The target is a DUF5640 domain-containing protein from Bacilli.

Target sequence: MSCFAFFTIFLLTACGASTQDNLQSQKWNVVATNGEAYTASFGQDTITFTFAGISMGFSYSIDGDVLTMERQDSDEGPISFNIEKNSDEYTFTAQTEDVKDQYGDLTLSEAK

Starting nanobody, numbered sequentially along the chain: EVQLVESGGGLVQAGGSLRLSCVASGINSRLRFAAWYRQPPGNERDWVATIADDLTGYADSVKGRFTVSRDNAKNTLYLQMNSLEPEDTATYYCWDNRRRIWGQGTLVTVSS

Backbone model:
């Protein structure tokens, strides 16, 4: 039993679980670089984005620093963002130009 | 620069109908996530109806009587209001979520 293997296991689980746990712990105000704004709530396997009486559900998973999500009511395929934490905020940076054009980069701040 | 202009308000008897329009003008003026709100005299602005891409939603008080729709070719949001009641009396505002702007409003007065 080597210290390296134990350390590697801890790093993998801590990174993914810590980010998802923090996102799940509260609601978020979301502002996109395309100008759209809404709120987000992270469940166990679904993100709910809310705008003016409308809720849009996305299935999601987080692997390391990558969030992948897929709109539940659309033929649209999965889309991915790179996650970066800055103090009390998260930045989701679109991984592809198509995702950036459609969704923008997202900034998540604590909802009050 | 985008501007929203509501029109179609006026005086109508209870049981009547009106169709409101909200025309978005300016460079890159397409409406994607947009909503109707109303402000009754002396009250706060209340949500009425939302269109978000292919989704629509309505406040309980107007469900079945009001229909929101959009004409993308004309950059115009519509609110069809049927079976109007005196409680529908308000200034109606259009909201563009991407730009976070309001129109100037159109007054609807429903008399008994």
């Amino acid at each position: 039993m080597s210290c390296f293997a134990f350390f590697t296991i801890f790093l993998l689980t801590a990174c993914g679980a810590s980010t998802q746990d923090n996102l799940q712990s509260q609601k978020w105000n979301v502002v996109a670089t395309n100008g759209e704004a809404y709120t987000a709530s992270f469940g166990q396997d679904t993100i709910t984005f809310t705008f003016a009486g409308i809720s849009m559900g996305f299935s999601y998973s987080i692997d390391g620093d990558v969030l992948t999500m897929e709109r539940q009511d659309s033929d649209e395929g999965p889309i991915s963002f790179n996650i970066e934490k800055n103090s009390d905020e998260y930045t989701f940076t679109a991984q592809t130009e198509d995702v950036k054009d459609q969704y923008g980069d997202l900034t998540l701040s604590e909802a009050k | 620069e985008v501007q929203l202009v509501e029109s179609g308000g006026g005086l109508v008897q209870a049981g009547g109908s009106l169709r409101l329009s909200c025309v978005a003008s300016g460079i890159n003026s397409r409406l994607r996530f947009a909503a109707w709100y109303r402000q009754p005299p002396g009250n706060e602005r209340d949500w009425v109806a939302t269109i978000a891409d292919d989704l629509t939603g309505y406040a309980d008080s107007v469900k079945g009587r009001f229909t929101v729709s959009r004409d993308n070719a004309k950059n115009t949001l519509y609110l069809q209001m049927n079976s109007l009641e005196p409680e529908d009396t308000a200034t109606y505002y259009c909201w563009d979520n991407r730009r976070r702007i309001w129109g100037q409003g159109t007054l609807v007065t429903v008399s008994s």

All structures and effects described here come from computation, with none measured in an experiment.

What happens with isoleucine in place of Asp53, in the binder's CDR2?

Result: The substitution is expected to enhance affinity. Aspartate only grazes the target's Arg71, whereas isoleucine packs against Met56 on a target strand. A hydrophobic side chain probably suits this methionine well enough to offset the contacts lost between binder Phe33 and Met56 and between binder Thr50 and target Ala52. This mutant becomes the best design so far, and Ile53 is carried forward.

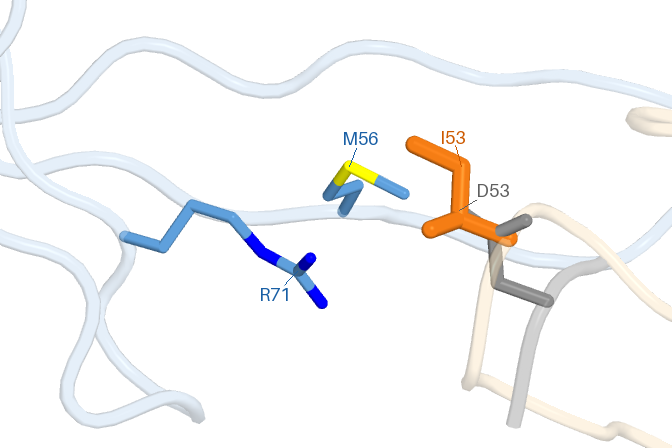
Isoleucine in place of Asp53 near target Met56 and Arg71, with the old side chain gray, the new one orange and target residues blue. Only one of the repeated predictions is pictured each time, with dashes for its possible hydrogen bonds; the discussion ignores those that don't recur across predictions.

How does the binder fare with asparagine in place of Phe33 in CDR1 and serine in place of Asn97 in CDR3?

Result: The calculation strongly disfavors the pair. Phe33 packs against the target's Glu36, Tyr38 and Phe51. Asn97 also rests on Phe51, and hydrogen bonds to Glu36 and the backbone of Ala37. The mutant has no reliable docked arrangement. Smaller, polar replacements may leave Phe51 poorly covered, but their effects cannot be separated.

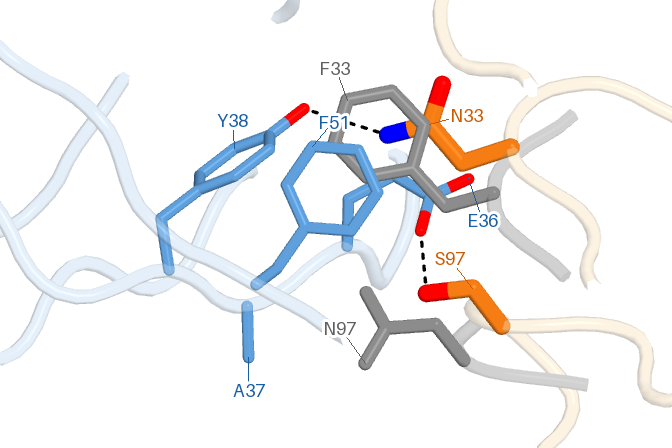
Asparagine in place of Phe33 and serine in place of Asn97, with target Glu36, Ala37, Tyr38 and Phe51.

What about methionine in place of Trp95 in CDR3?

Result: The predicted effect is negative. In the best design so far, tryptophan only brushes target Phe51, and methionine keeps no steady contact at all. The backbone of binder Arg98 also loses its hydrogen bond to target Glu36. The rigid indole ring may help support the loop in a way that a flexible chain cannot. Trp95 stays.

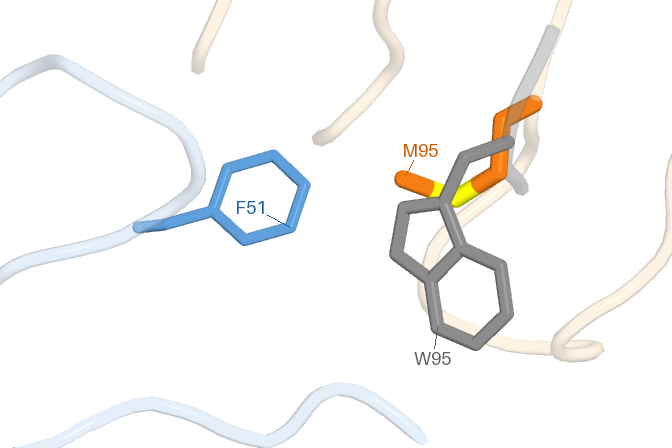
Methionine in place of Trp95, with target Phe51.

And methionine in place of Asn97, in the same loop?

Result: A large loss of affinity is expected. Asparagine combines packing on target Phe51 with hydrogen bonds to Glu36 and the Ala37 backbone, while the methionine mutant cannot be placed on the target with confidence. Methionine lacks the amide, as did the serine tried earlier, which suggests that this spot needs a hydrogen bonding group of the right reach.

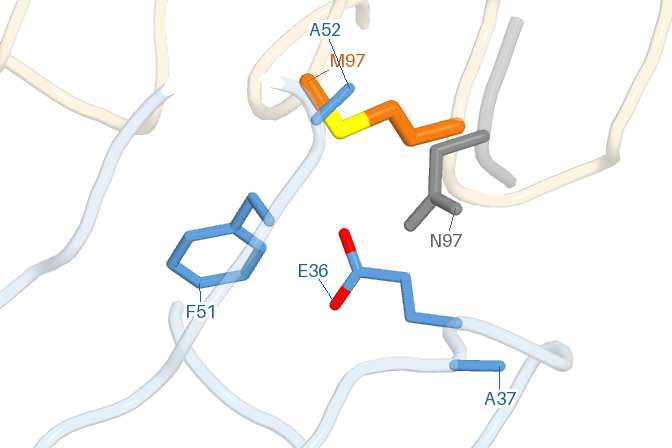
Methionine in place of Asn97, with target Glu36, Ala37, Phe51 and Ala52.

What does lysine in place of Arg32 do in CDR1?

Result: It is expected to reduce affinity. Arginine hydrogen bonds to the backbone of Gln102, in a target helix, but lysine only skims Gln102 and Glu36. Other contacts go too: binder Phe33 with Tyr38, Ile53 with Met56, and Arg100 with the Gly35 backbone. Both side chains are positive, so the reach and geometry of arginine's guanidinium group probably matter here.

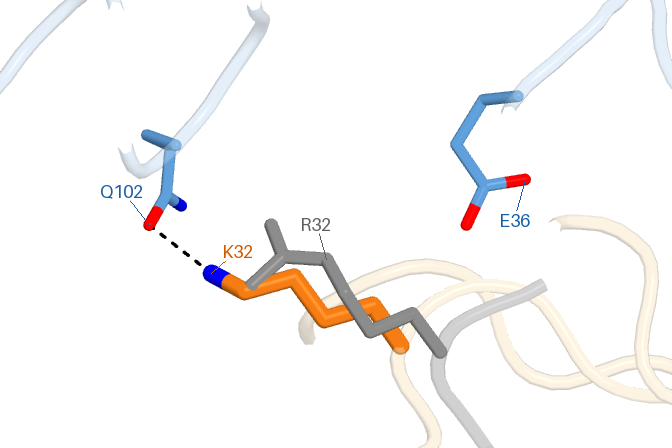
Lysine in place of Arg32, with target Glu36 and Gln102.

How does CDR2 respond to valine in place of Ile53 together with phenylalanine in place of Leu55?

Result: This mutant is disfavored by the calculation. The shorter valine gives up isoleucine's packing on target Met56 and makes only a faint contact with Gln102. Leucine lies against Ile54 and Met56, while phenylalanine keeps Met56 and trades Ile54 for Phe58 and Arg71. The new contacts may not repay the lost aliphatic packing, though either substitution could be responsible.

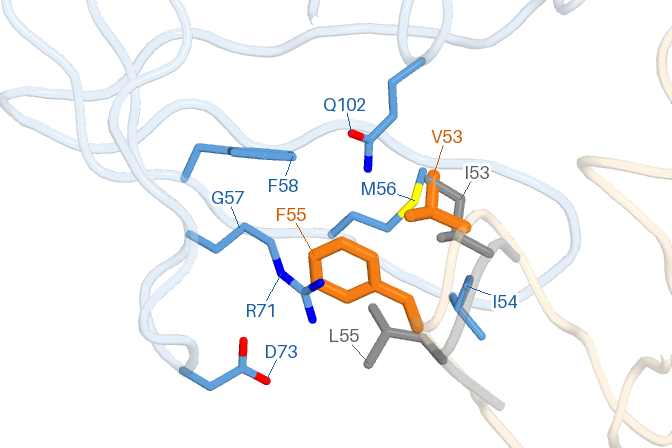
Valine in place of Ile53 and phenylalanine in place of Leu55, with target residues including Ile54, Met56, Phe58, Arg71 and Gln102.

What follows from leucine in place of Arg98 and tyrosine in place of Arg100, both in CDR3?

Result: The predicted effect is strongly negative. Arg98 lies along the target's Asn34, Gly35 and Glu36, with a hydrogen bond from its own backbone to Glu36, and Arg100 hydrogen bonds to the Gly35 backbone. With both replaced, no convincing complex emerges. Removing positive charge beside an acidic target is a plausible cause, but this mutant does not show which arginine matters.

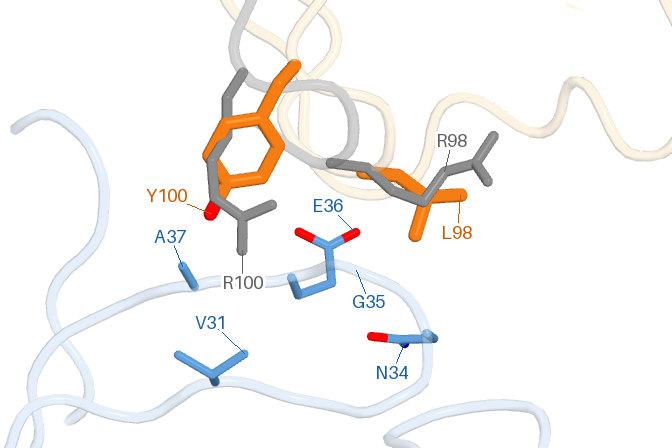
Leucine in place of Arg98 and tyrosine in place of Arg100, with target Asn34, Gly35, Glu36 and Ala37.

What is the effect of leucine in place of Arg100, with no other substitution?

Result: Predicted affinity falls sharply. Leucine's side chain cannot reproduce arginine's hydrogen bond to the backbone of target Gly35, and the model no longer settles on a binding mode. Arg100 appears to be an important polar anchor, though its modest contact may not account for the whole drop.

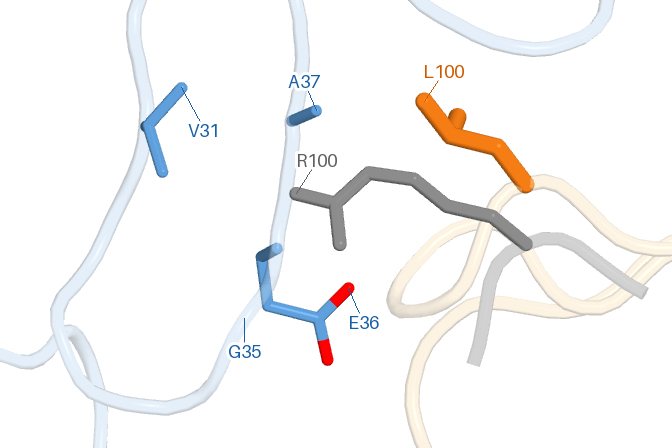
Leucine in place of Arg100, with target Val31, Gly35, Glu36 and Ala37.

How does tyrosine in place of Arg98 compare?

Result: It is heavily disfavored by the calculation. Arginine's long, flexible chain runs along target residues Asn34 to Glu36, whereas the tyrosine mutant's placement is uncertain. A rigid, neutral ring may follow this stretch less well, and it offers no charge to complement Glu36.

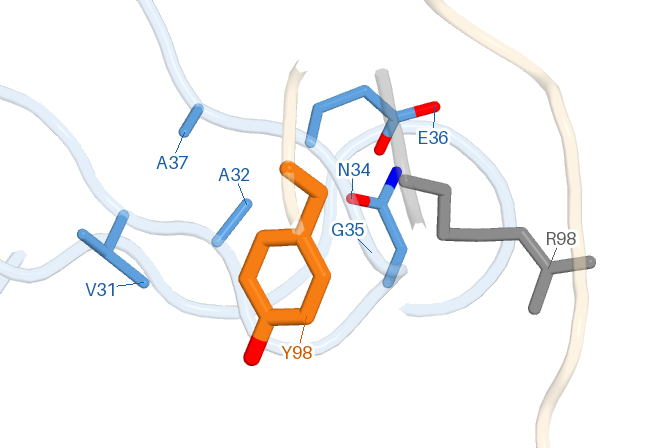
Tyrosine in place of Arg98, with target residues including Asn34, Gly35 and Glu36.

And histidine in place of Arg98?

Result: This too is expected to reduce affinity greatly. No trustworthy arrangement replaces arginine's packing on target Asn34, Gly35 and Glu36. Histidine can form hydrogen bonds, but it is shorter and mostly uncharged at neutral pH, so polarity alone seems insufficient.

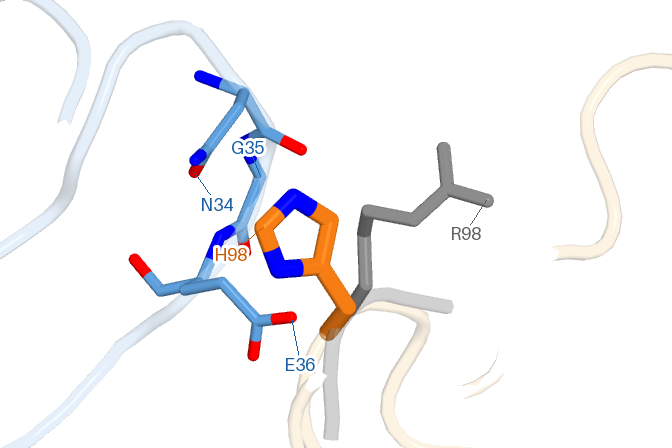
Histidine in place of Arg98, laid onto the earlier design's pose, with target Asn34, Gly35 and Glu36.

What happens with arginine in place of Leu55 in CDR2 and lysine in place of Arg100 in CDR3?

Result: The calculation goes strongly against the combination, and it yields no dependable complex. Arginine brings a charge to where leucine packs on the target's hydrophobic Ile54 and Met56. Lysine keeps the charge at position 100 but may miss arginine's hydrogen bond to the Gly35 backbone. Either change, or both, could explain the outcome.

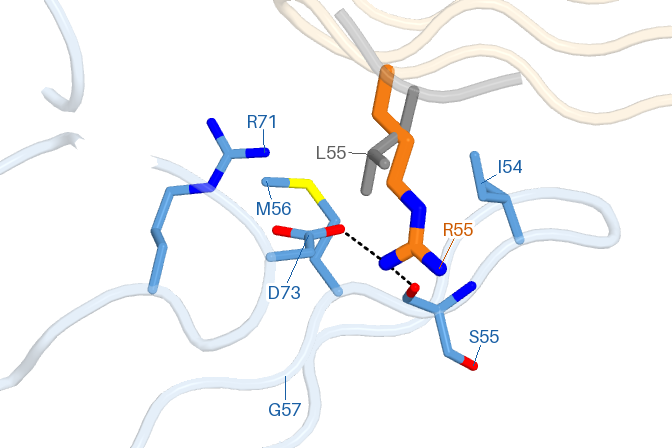
Arginine in place of Leu55, with target residues including Ile54, Met56, Arg71 and Asp73.

What does leucine in place of Arg98 do by itself?

Result: The predicted effect is large and negative, even with Arg100 present. Leucine could in principle mimic the nonpolar part of arginine that packs along target Asn34 to Glu36, yet the docking is again unreliable. Taken with tyrosine and histidine, this points to a need for length, positive charge or both. The best design so far still carries only the Ile53 substitution.

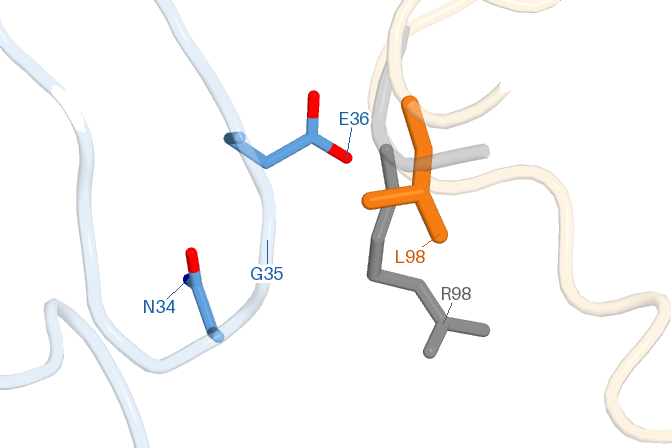
Leucine in place of Arg98, with target Asn34, Gly35 and Glu36.

What about glycine in place of Ala35 in CDR1, along with tyrosine in place of Leu55 in CDR2?

Result: The pair is expected to reduce affinity. Glycine loses alanine's light contact with target Ala52. Tyrosine keeps leucine's packing on Ile54 and Met56 and adds a hydrogen bond to the Gly57 backbone. Binder Phe33 also gains contact with Met56, Ile53 with Arg71, and Arg98 with the Asn34 backbone through a hydrogen bond.

However, the framework residue Trp47 loses its packing on the target's Ala52 and Gly53 loop and its hydrogen bond to the Ala52 backbone. That loss may outweigh the gains, though it cannot be assigned to either substitution.

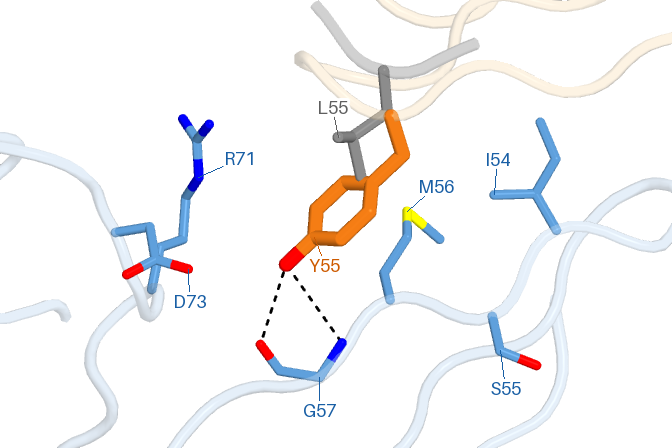
Tyrosine in place of Leu55, with target residues including Ile54, Met56 and Gly57.

How does the binder fare with leucine in place of Phe33 in CDR1?

Result: The calculation favors it. Leucine packs on the same target residues as phenylalanine: Glu36, Tyr38 and Phe51. Around it, binder Arg32 gains a salt bridge to Glu36, Thr50 packs on target Ala52 again, and the binder's own Ala52 meets target Ile54. Binder Asn97 and the Arg98 backbone lose their hydrogen bonds to Glu36, so those bonds appear dispensable.

A smaller side chain that is still hydrophobic may let its neighbors settle closer. Leu33 joins Ile53 in the best design so far.

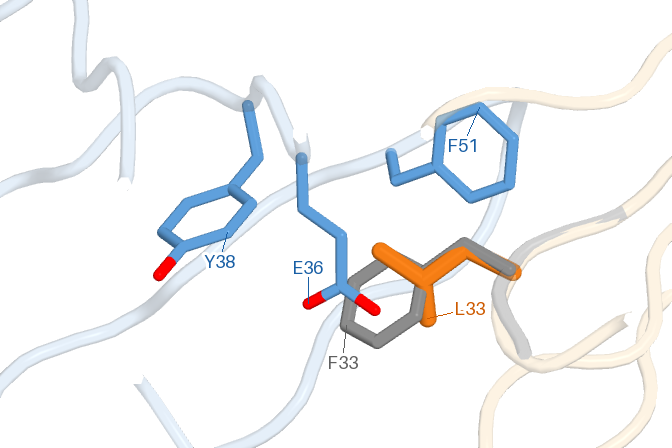
Leucine in place of Phe33, with target Glu36, Tyr38 and Phe51.

What comes of phenylalanine in place of Arg30 in CDR1 and alanine in place of Tyr58 in CDR2?

Result: The predicted effect is positive. Neither position holds a steady contact with the target before or after, so direct contacts do not explain the gain. Elsewhere, binder Arg32 now packs on target Glu36, and Arg98 forms a salt bridge with it. The benefit is probably indirect and cannot be credited to either substitution alone. Both are carried forward.

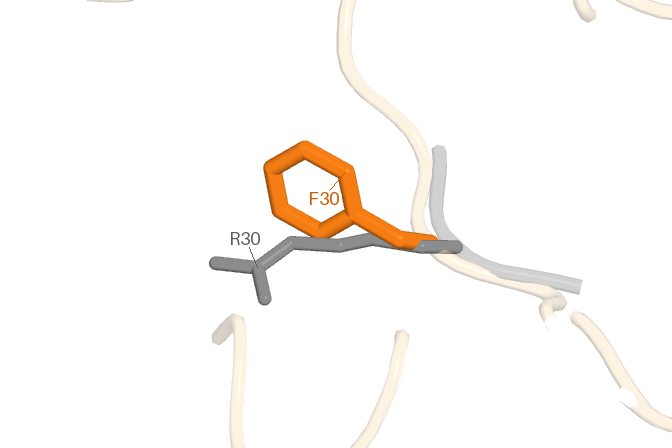
Phenylalanine in place of Arg30, with no target residue close enough to be drawn.

What does glycine in place of Ala35 do as a single substitution in CDR1?

Result: It is expected to reduce affinity. The faint contact with target Ala52 disappears with the methyl group, and binder Arg32 no longer packs on Glu36. As in the earlier Gly35 mutant, a small cavity or a looser backbone may unsettle nearby residues. Ala35 stays.

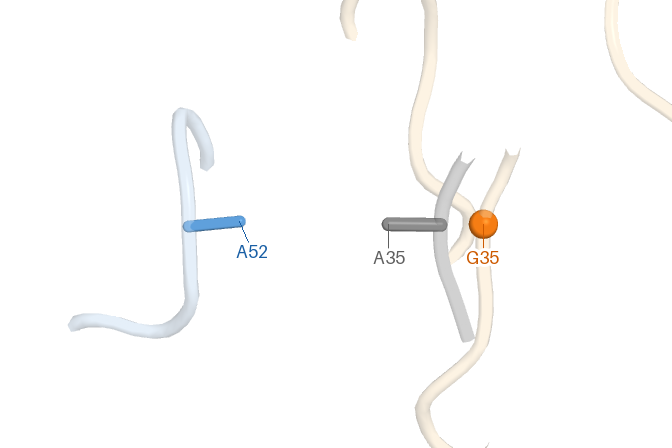
Glycine in place of Ala35, with target Ala52.

The best design overall has phenylalanine in place of Arg30, leucine in place of Phe33, isoleucine in place of Asp53 and alanine in place of Tyr58. The calculation strongly favors it over the starting nanobody and models its interface with confidence.

Final sequence: EVQLVESGGGLVQAGGSLRLSCVASGINSFLRLAAWYRQPPGNERDWVATIAIDLTGAADSVKGRFTVSRDNAKNTLYLQMNSLEPEDTATYYCWDNRRRIWGQGTLVTVSS

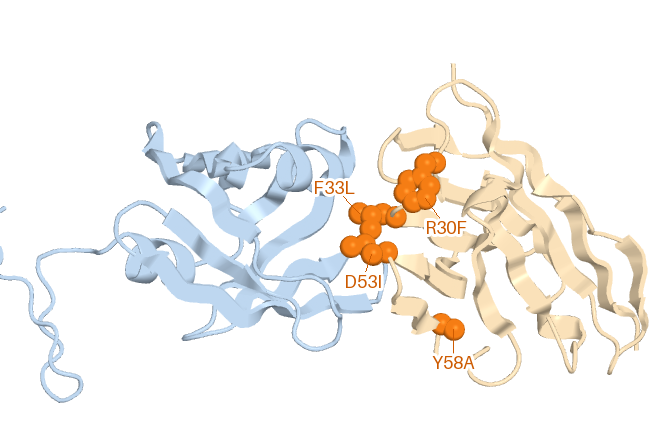
The final complex, with the target pale blue, the binder pale orange and the side chains that differ from the start as orange spheres.

Against this target, the predictions favor a hydrophobic center with polar anchors around it. Binder Leu33, Thr50, Trp95 and Asn97 cover target Phe51, while the aliphatic Ile53 and Leu55 together cover Met56 and Ile54. Trp47 and Thr50 hold the target's Ala52 loop through packing and hydrogen bonds to its backbone, and binder Asp54 pairs with target Arg71.

Along the target's Asn34 to Ala37 stretch, they favor arginine at binder positions 32, 98 and 100 and asparagine at 97. Arg32 and Arg98 form salt bridges with Glu36, while Arg32, Asn97 and Arg100 hydrogen bond to the backbones of Gln102, Ala37 and Gly35, respectively. Phe30 and Ala58 are favored as a pair, away from direct contact.

The predictions argue most strongly against replacing Asn97, Arg98 or Arg100, and also against lysine at 32, glycine at 35 and methionine at 95. Aromatic or charged residues at 55 are disfavored only in combination with other substitutions, so leucine is the best supported choice there.